Our target is translation initiation factor IF-1, from Limisphaerales, a small protein that helps bacteria begin protein synthesis. The binder is a nanobody, a single antibody domain that reaches its target mainly through three loops, CDR1 to CDR3. Both chains are numbered sequentially.

The target sequence: MPGRGQWTVDAEVIACLAPGVYRARLANGHELVAFVRGRARMNAPAWQPGDHVQVVLSAYDLSSGQIVWNQESKAL

The site is mostly a strand surface. Leu17, Val33 and Phe35 offer greasy contacts, Arg23 and Arg41 bring positive charge, Glu31 and Asp61 bring negative charge, and a loop from Tyr60 to Ser63 lies at one side.

The starting nanobody: QVQLQESGGGLVQPGGSLRLSCAASGDIFSILLMGWYRQSPGKQRELVATIFNDGNTNHVYSVKGRFTISRENAKNAWYLQMNSLKPEDTGVYYCHALDKDIESSWGQGTQVTVSS

Modelled complex:
């Protein structure tokens, strides 16, 4: 726990706001912007409302989180 | 870049009301989400409410029913209407914007003090 300011949570996609950028909802009802980093957007799935994604959150800013996904056994 | 300026803070009695304003300038059409955060002395900054560019809002449990976030497109302004204020609502309130490149902008904060 010391030194860790981030954690990964499940979020449901509610709406697509822009390519690679979504409004998403956490289990506790909190909604945020779930996004894919710029260069990785070319290879990212196009999630639909109802899909679930894993989102990295920071205690410093709970308005957004980066989506992480496993394309294969290697990260891009 | 987006620049944010809060106003409307002050001293108010318990049960009173305040309306905070956030004026935005710069690349305002890139904003996806606006939010209000607050920070009491010795505590972490906490989210209070958010509003997405599609108008959907989110309020944390402790302020639900008492605070309302809203947007006035014609003035490029966002508001936090705070009713039924409690001493625990005391803190510095910050306006926050998240843009399409996922860059955060923060205002400098406005003090809200709820004291009898």
């Amino acid at each position: 726990m010391p030194g860790r300011g981030q954690w990964t949570v499940d979020a449901e996609v509610i709406a697509c706001l822009a390519p690679g950028v979504y409004r998403a909802r956490l289990a506790n009802g909190h909604e945020l912007v779930a996004f894919v980093r710029g260069r990785a957007r070319m290879n990212a799935p196009a999630w639909q409302p109802g899909d679930h994604v894993q989102v990295v959150l920071s205690a410093y800013d709970l308005s957004s989180g980066q989506i992480v996904w496993n394309q294969e056994s290697k990260a891009l | 870049q987006v620049q944010l300026q809060e106003s409307g803070g002050g001293l108010v009695q318990p049960g009173g009301s305040l309306r905070l304003s956030c004026a935005a300038s710069g690349d305002i059409f890139s904003i996806l989400l606006m939010g209000w955060y607050r920070q009491s002395p010795g505590k972490q900054r906490e989210l209070v409410a958010t509003i997405f560019n599609d108008g959907n809002t989110n309020h944390v449990y402790s302020v639900k029913g008492r605070f309302t976030i809203s947007r006035e497109n014609a003035k490029n302004a966002w508001y936090l209407q705070m009713n039924s204020l409690k001493p625990e609502d005391t803190g510095v309130y910050y306006c926050h914007a998240l843009d399409k490149d996922i860059e955060s902008s923060w205002g400098q904060g406005t003090q809200v003090t709820v004291s009898s």

In its modelled complex, Phe52 in CDR2 covers Leu17, Arg23, Glu31, Leu32 and Val33, while Asp54 forms a salt bridge with Arg23. In CDR3, Leu98 meets Val33 and Ser64, and Ile102 meets Phe35. Tyr37, a framework residue, hydrogen-bonds to Asp61 and to the backbone of Ser63.

Structures and binding changes alike come from a computational model judging predicted interfaces; nothing here is measured. Each candidate is compared with the incumbent, the best design so far, which at first is the starting nanobody.

## Leucine 33 to phenylalanine

Here leucine 33 to phenylalanine, in CDR1, is examined. The binder's Leu33 packs against the target's Val33. Binding to the target is predicted to be diminished by the mutation, so the incumbent stays. The model finds no reliable placement for Phe33. One possible reason is size: the larger ring may not fit where leucine did.

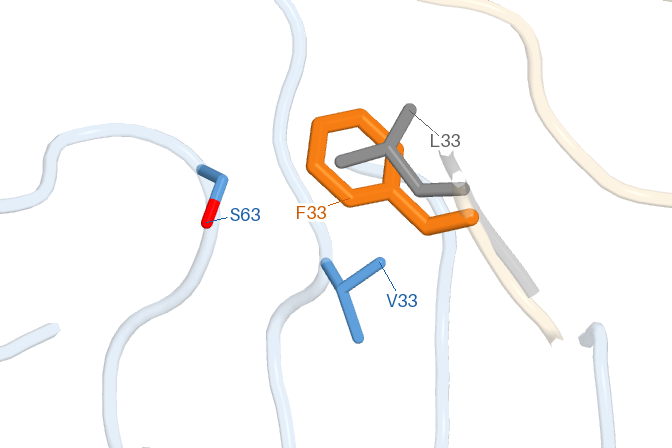
Leucine 33 to phenylalanine, with the old side chain in gray, the new one in orange and the target's Val33 and Ser63 in blue. Here and below, any dashes link polar atoms that lie close in one sampled model; the description keeps to bonds found in a majority of the models.

## Asparagine 56 to glutamate, isoleucine 102 to leucine

This candidate carries two mutations. Asn56 in CDR2 lies against the target's Arg23, and Ile102 in CDR3 rests on Phe35. The double variant binds the target worse, probably, and is not carried forward. Neither new side chain gets a trustworthy position, so the contacts don't explain the loss, and the pair can't tell us which mutation matters.

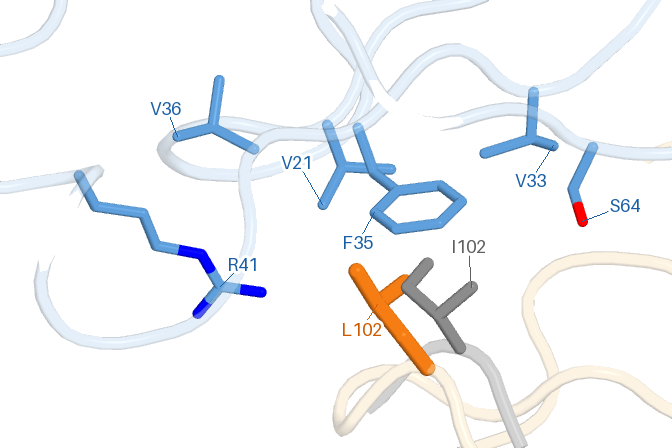
Isoleucine 102 to leucine, shown with target residues including Val33, Phe35 and Arg41.

## Serine 104 to arginine

Ser104, in CDR3, hydrogen-bonds to the target's Asp61. With arginine in its place, the binder is predicted to match the running best, and the incumbent stays. Arg104 forms a salt bridge with Asp61 and hydrogen bonds to Ser63 and Ser64, and Leu32 gains contact with Val21. But Tyr37 loses its bond to the Ser63 backbone, and Leu47 lets go of His30. The gains and losses perhaps offset each other.

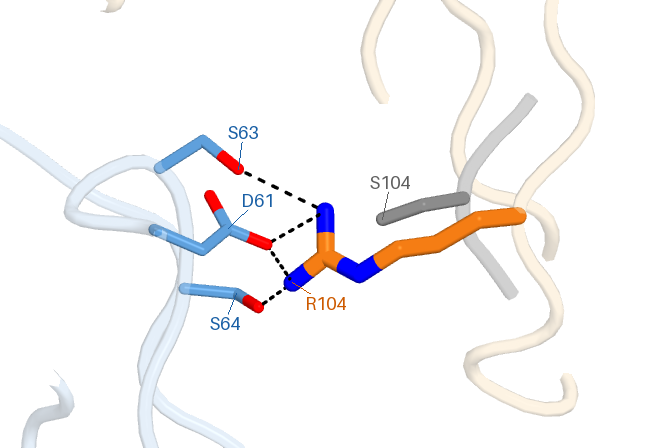
Serine 104 to arginine, beside the target's Asp61, Ser63 and Ser64.

## Lysine 100 to glycine

Lys100, in CDR3, only grazes the target's Arg41. According to the prediction, lysine 100 to glycine makes the binder no better or worse at holding the target, so it is not adopted. Gly100 makes a hydrogen bond to Arg41 through its own backbone, and Asp54 gains contact with Leu17. Again Tyr37 loses its bond to the Ser63 backbone and Leu47 its contact with His30, which may cancel the gains.

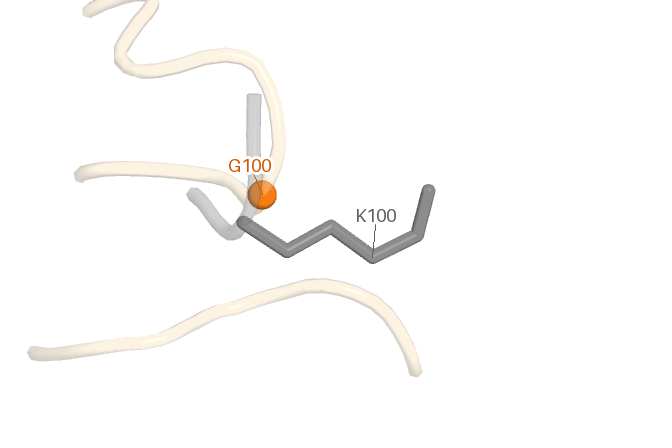
Lysine 100 to glycine, with no target residue close enough to be drawn.

## Isoleucine 102 to glutamate

Back to Ile102, which rests on the target's Phe35; now it becomes glutamate. In this variant, the binder's hold on the target is predicted to be weaker, and the incumbent remains. Glu102 has no dependable modelled position. The likely problem is charge: a negative side chain is a poor substitute for a greasy one beside an aromatic ring.

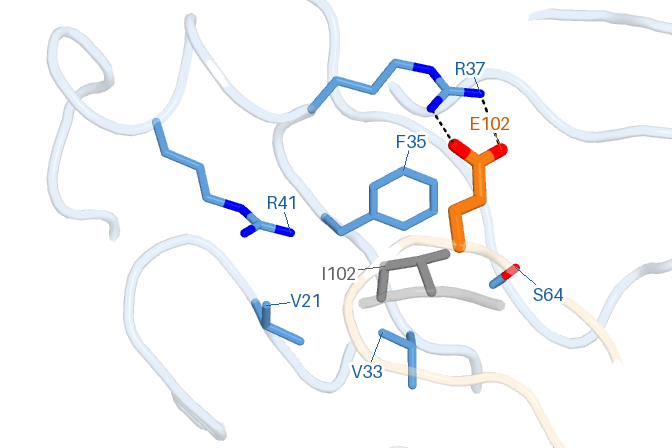
Isoleucine 102 to glutamate, shown with target residues including Val33, Phe35 and Arg37.

## Leucine 32 to tyrosine, isoleucine 102 to leucine

Here a CDR1 mutation joins one in CDR3. Leu32 makes only slight contact with the target's Val21, while Ile102 sits on Phe35. Binding is predicted to be diminished by the pair, and the incumbent stays. Neither replacement is placed with confidence, so the contacts give no explanation, and the tyrosine can't be judged separately from the leucine.

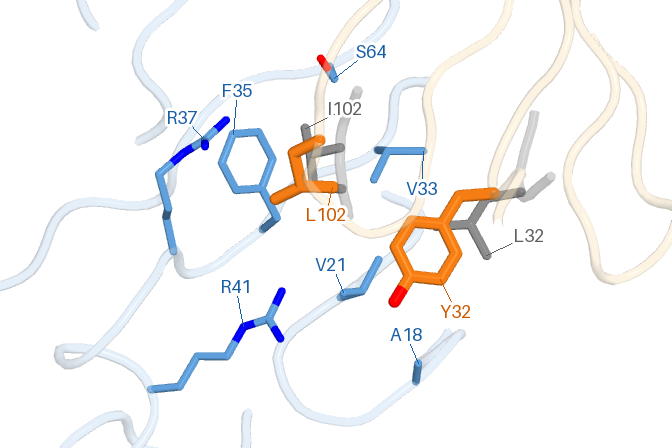
Leucine 32 to tyrosine and isoleucine 102 to leucine, near target residues including Val21, Val33 and Phe35.

## Asparagine 56 to aspartate, threonine 57 to alanine

Both mutations sit in CDR2. Asn56 packs against the target's Arg23; its neighbor Thr57 has no lasting contact with the target. The double variant binds worse, probably, and is set aside. The model is unsure where either new residue goes. Aspartate's negative charge might have been expected to suit Arg23, so the result is not explained by simple attraction.

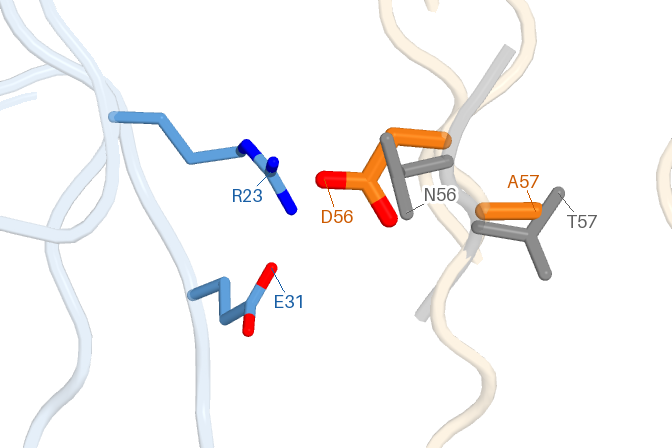
Asparagine 56 to aspartate and threonine 57 to alanine, laid onto the earlier design's pose, with the target's Arg23 and Glu31.

## Asparagine 56 to aspartate

Now the same aspartate stands alone, again replacing the asparagine that packs against Arg23. With it in place, the binder is predicted to underperform the running best, which is kept. So aspartate 56 is enough by itself to cost predicted binding, whatever alanine 57 does. Its position is uncertain, and the contacts don't show why it fails.

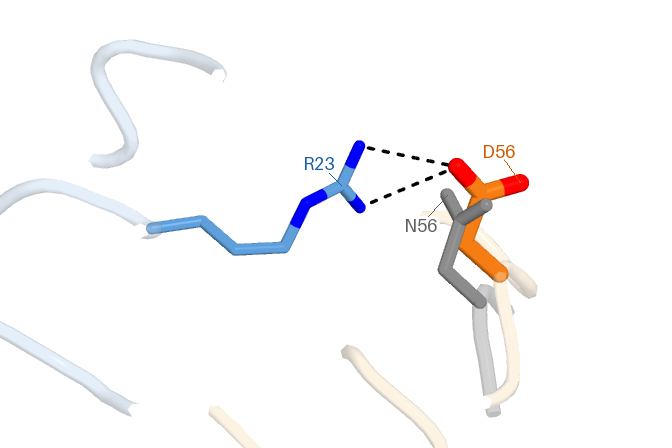
Asparagine 56 to aspartate, beside the target's Arg23.

## Isoleucine 102 to leucine

This mutation, too, is now alone, at the CDR3 position that covers the target's Phe35. According to the prediction, isoleucine 102 to leucine makes the binder worse at holding the target, and the incumbent stays. Leu102 has no settled pose. The two side chains are equally greasy and equal in size but branch differently, so shape may matter here as well as polarity.

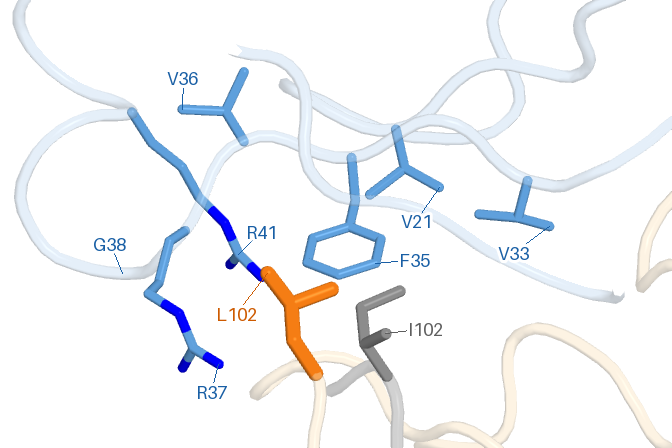
Isoleucine 102 to leucine, shown with target residues including Val33, Phe35 and Arg37.

## Asparagine 56 to aspartate, glutamate 103 to arginine

Aspartate 56 returns, replacing the asparagine on Arg23, together with arginine for Glu103, a CDR3 residue with no steady contact with the target. In this variant, the binder's hold is predicted to be weaker, and it is not carried forward. Aspartate 56 already lowers predicted binding alone, so the arginine's share is unknown. Neither new residue is confidently placed.

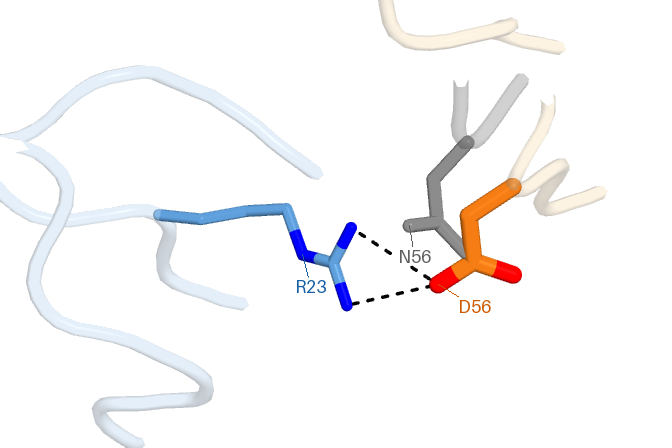
Asparagine 56 to aspartate, from the double variant, beside the target's Arg23.

## Phenylalanine 52 to valine, asparagine 56 to tryptophan

Here two CDR2 mutations are examined. Phe52 spans the target's Leu17, Arg23, Glu31, Leu32 and Val33, and Asn56 packs against Arg23. Binding is predicted to be diminished by the pair, so the incumbent stays. Neither new side chain is reliably placed. Valine is much smaller than phenylalanine and may cover less of the surface, but the tryptophan may contribute too.

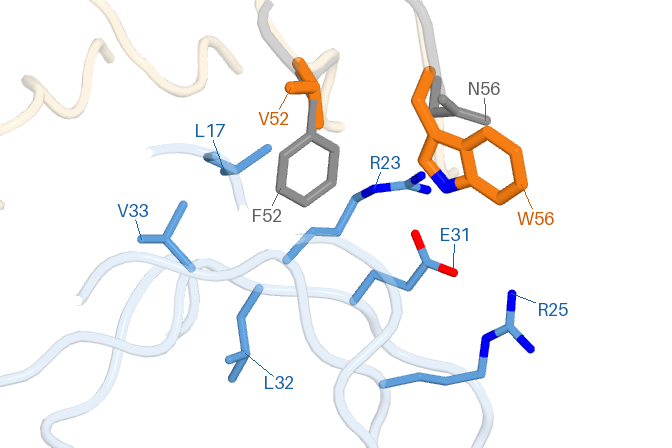
Phenylalanine 52 to valine and asparagine 56 to tryptophan, laid onto the earlier design's pose, with target residues including Leu17, Arg23 and Val33.

## Phenylalanine 52 to methionine

Phe52, with its five target neighbors, now changes alone. The methionine variant binds the target worse, probably, and the incumbent remains. Met52 has no confident position. Methionine is greasy and fairly long but lacks an aromatic ring, so the ring itself may be what this patch favors.

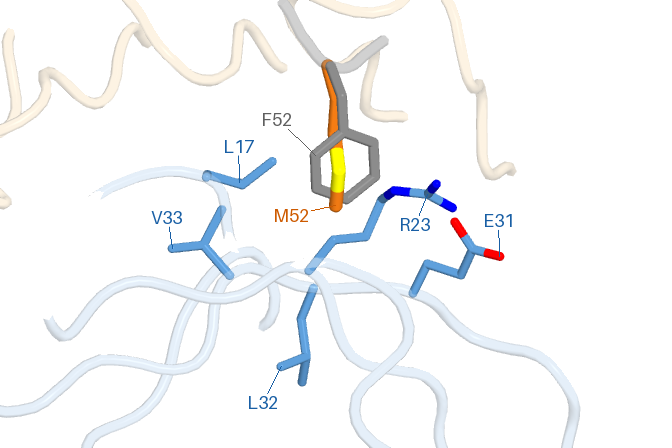
Phenylalanine 52 to methionine, with the target's Leu17, Arg23, Glu31, Leu32 and Val33.

## Lysine 100 to leucine, serine 104 to asparagine

Both mutations are in CDR3. Lys100 skims the target's Arg41, and Ser104 hydrogen-bonds to Asp61. With both in place, the binder is predicted to outperform the running best by a wide margin, and it becomes the new incumbent. Leu100 makes a backbone hydrogen bond to Arg41, and Asn104 keeps the bond to Asp61. Leu32 now reaches Val21 and Val33, and Asp54 touches Leu17, yet Leu33 loses its packing on Val33 and Tyr37 both of its hydrogen bonds. Removing a positive charge near Arg41 may help, but glycine did that too without a gain, so the contacts don't fully explain the size of this one. The credit belongs to the pair.

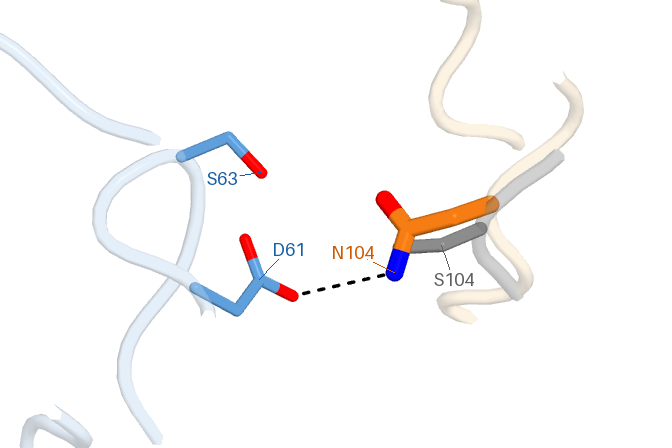
Serine 104 to asparagine, beside the target's Asp61 and Ser63.

## Leucine 98 to serine

Leu98, in CDR3, packs against the target's Val33. According to the prediction, leucine 98 to serine makes the binder far worse at holding the target, and the incumbent stays. Ser98 can't be placed with confidence. Serine is small and polar, so it probably can't replace leucine's greasy contact.

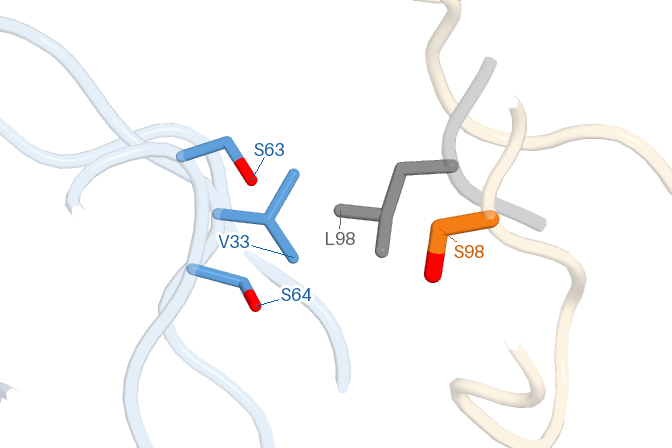
Leucine 98 to serine, with the target's Val33, Ser63 and Ser64.

## Asparagine 53 to arginine, leucine 100 to arginine

This candidate brings in two arginines. Asn53, in CDR2, packs against the target's Leu17, and Leu100 holds Arg41 through a backbone hydrogen bond. In the double variant, the binder's hold is predicted to be weaker, and the incumbent is kept. Arg53 has only faint contact with Leu17 and Ala18, while Arg100 puts a positive charge close to Arg41. Repulsion there is a likely contributor, though the two mutations aren't separated.

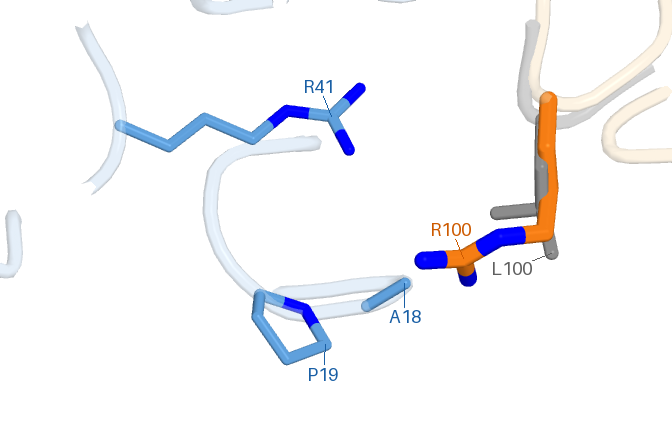
Leucine 100 to arginine, with the target's Ala18, Pro19 and Arg41.

## Asparagine 104 to lysine

Asn104, in CDR3, hydrogen-bonds to the target's Asp61. Here asparagine 104 to lysine is examined. Binding is predicted to be strongly diminished by it, and the incumbent stays. Yet Lys104 packs against Asp61 and forms a salt bridge with it, Leu33 regains Val33, and Tyr37 regains Asp61. Leu32 loses Val33, and Asn58 loses a hydrogen bond to Glu31. Those losses look too modest to explain so large a drop.

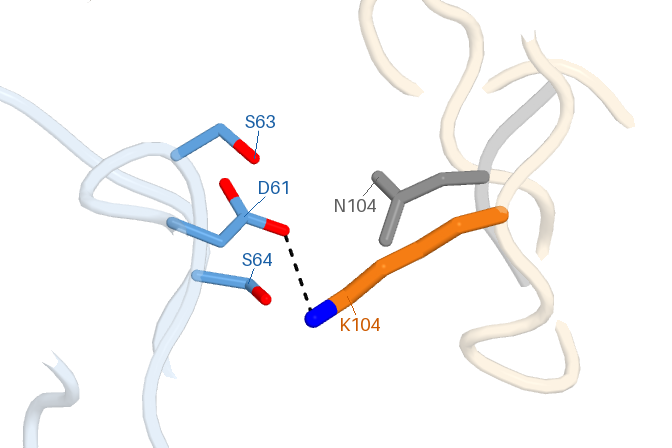
Asparagine 104 to lysine, beside the target's Asp61, Ser63 and Ser64.

## Leucine 33 to glutamine

In the incumbent, the binder's Leu33 merely brushes the target's Val33 and Ser63. The glutamine 33 variant binds the target better, probably, and becomes the new incumbent. Gln33 packs against Val33 and hydrogen-bonds to both the side chain and the backbone of Ser63. Tyr37 gains bonds to Asp61 and Ser63, and Leu47 reaches Leu62. On the other side, Leu32 loses Val33, Asn58 a bond to Glu31, and Asn104 its bond to Asp61. A plausible reason for the gain is polarity: glutamine can hydrogen-bond to Ser63, while leucine's side chain can't.

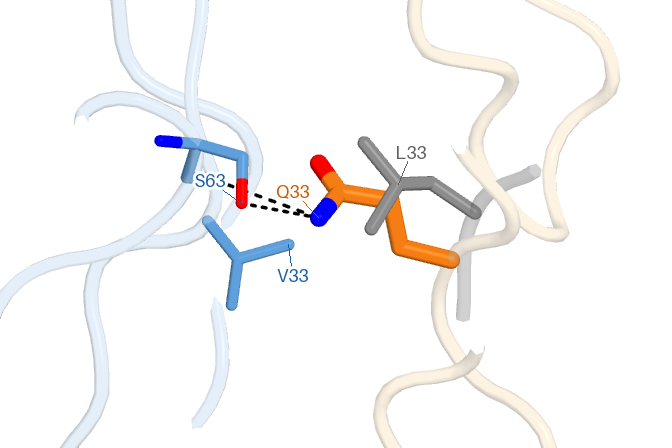
Leucine 33 to glutamine, beside the target's Val33 and Ser63.

## The best design

That last candidate is the overall best. It differs from the start by glutamine 33, leucine 100 and asparagine 104, and is predicted to bind far better, with a confidently modelled interface.

The final nanobody: QVQLQESGGGLVQPGGSLRLSCAASGDIFSILQMGWYRQSPGKQRELVATIFNDGNTNHVYSVKGRFTISRENAKNAWYLQMNSLKPEDTGVYYCHALDLDIENSWGQGTQVTVSS

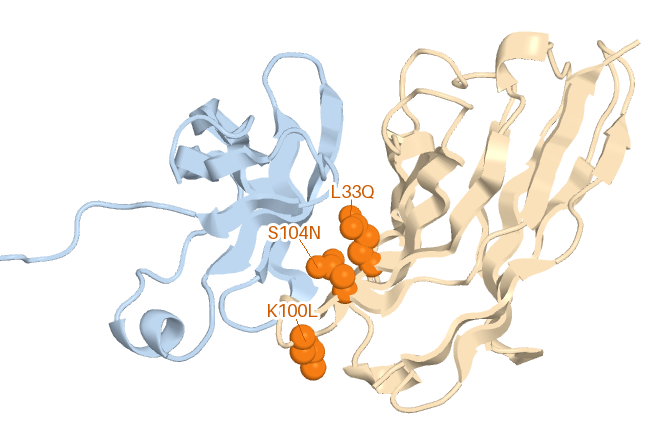
The whole final complex, target pale blue and binder pale orange, with the side chains that differ from the start as orange spheres.

## What this target wants

The predictions favor a greasy core. Position 52 wants phenylalanine: methionine loses, as does valine when paired with tryptophan 56. Position 98 wants a greasy side chain such as leucine, over Val33. Position 102 wants isoleucine against Phe35; even leucine falls short.

Around that core, polar residues need to match their neighbors. At position 33, glutamine is favored beside Val33 and Ser63, and phenylalanine is not. At position 56, keep asparagine against Arg23: aspartate loses alone, and glutamate and tryptophan lose in pairs. Asp54 keeps its salt bridge with Arg23 throughout the best designs and is worth preserving, though no mutation tests it.

Near Arg41, a neutral residue at position 100 looks sensible. Leucine is in the best design, glycine makes no difference, and arginine appears only in a losing pair. At position 104, asparagine is favored alongside leucine 100. Positive charge is unreliable there despite Asp61: arginine only matched the starting design, and lysine cost a later one dearly. An added salt bridge, then, is no guarantee of better predicted binding.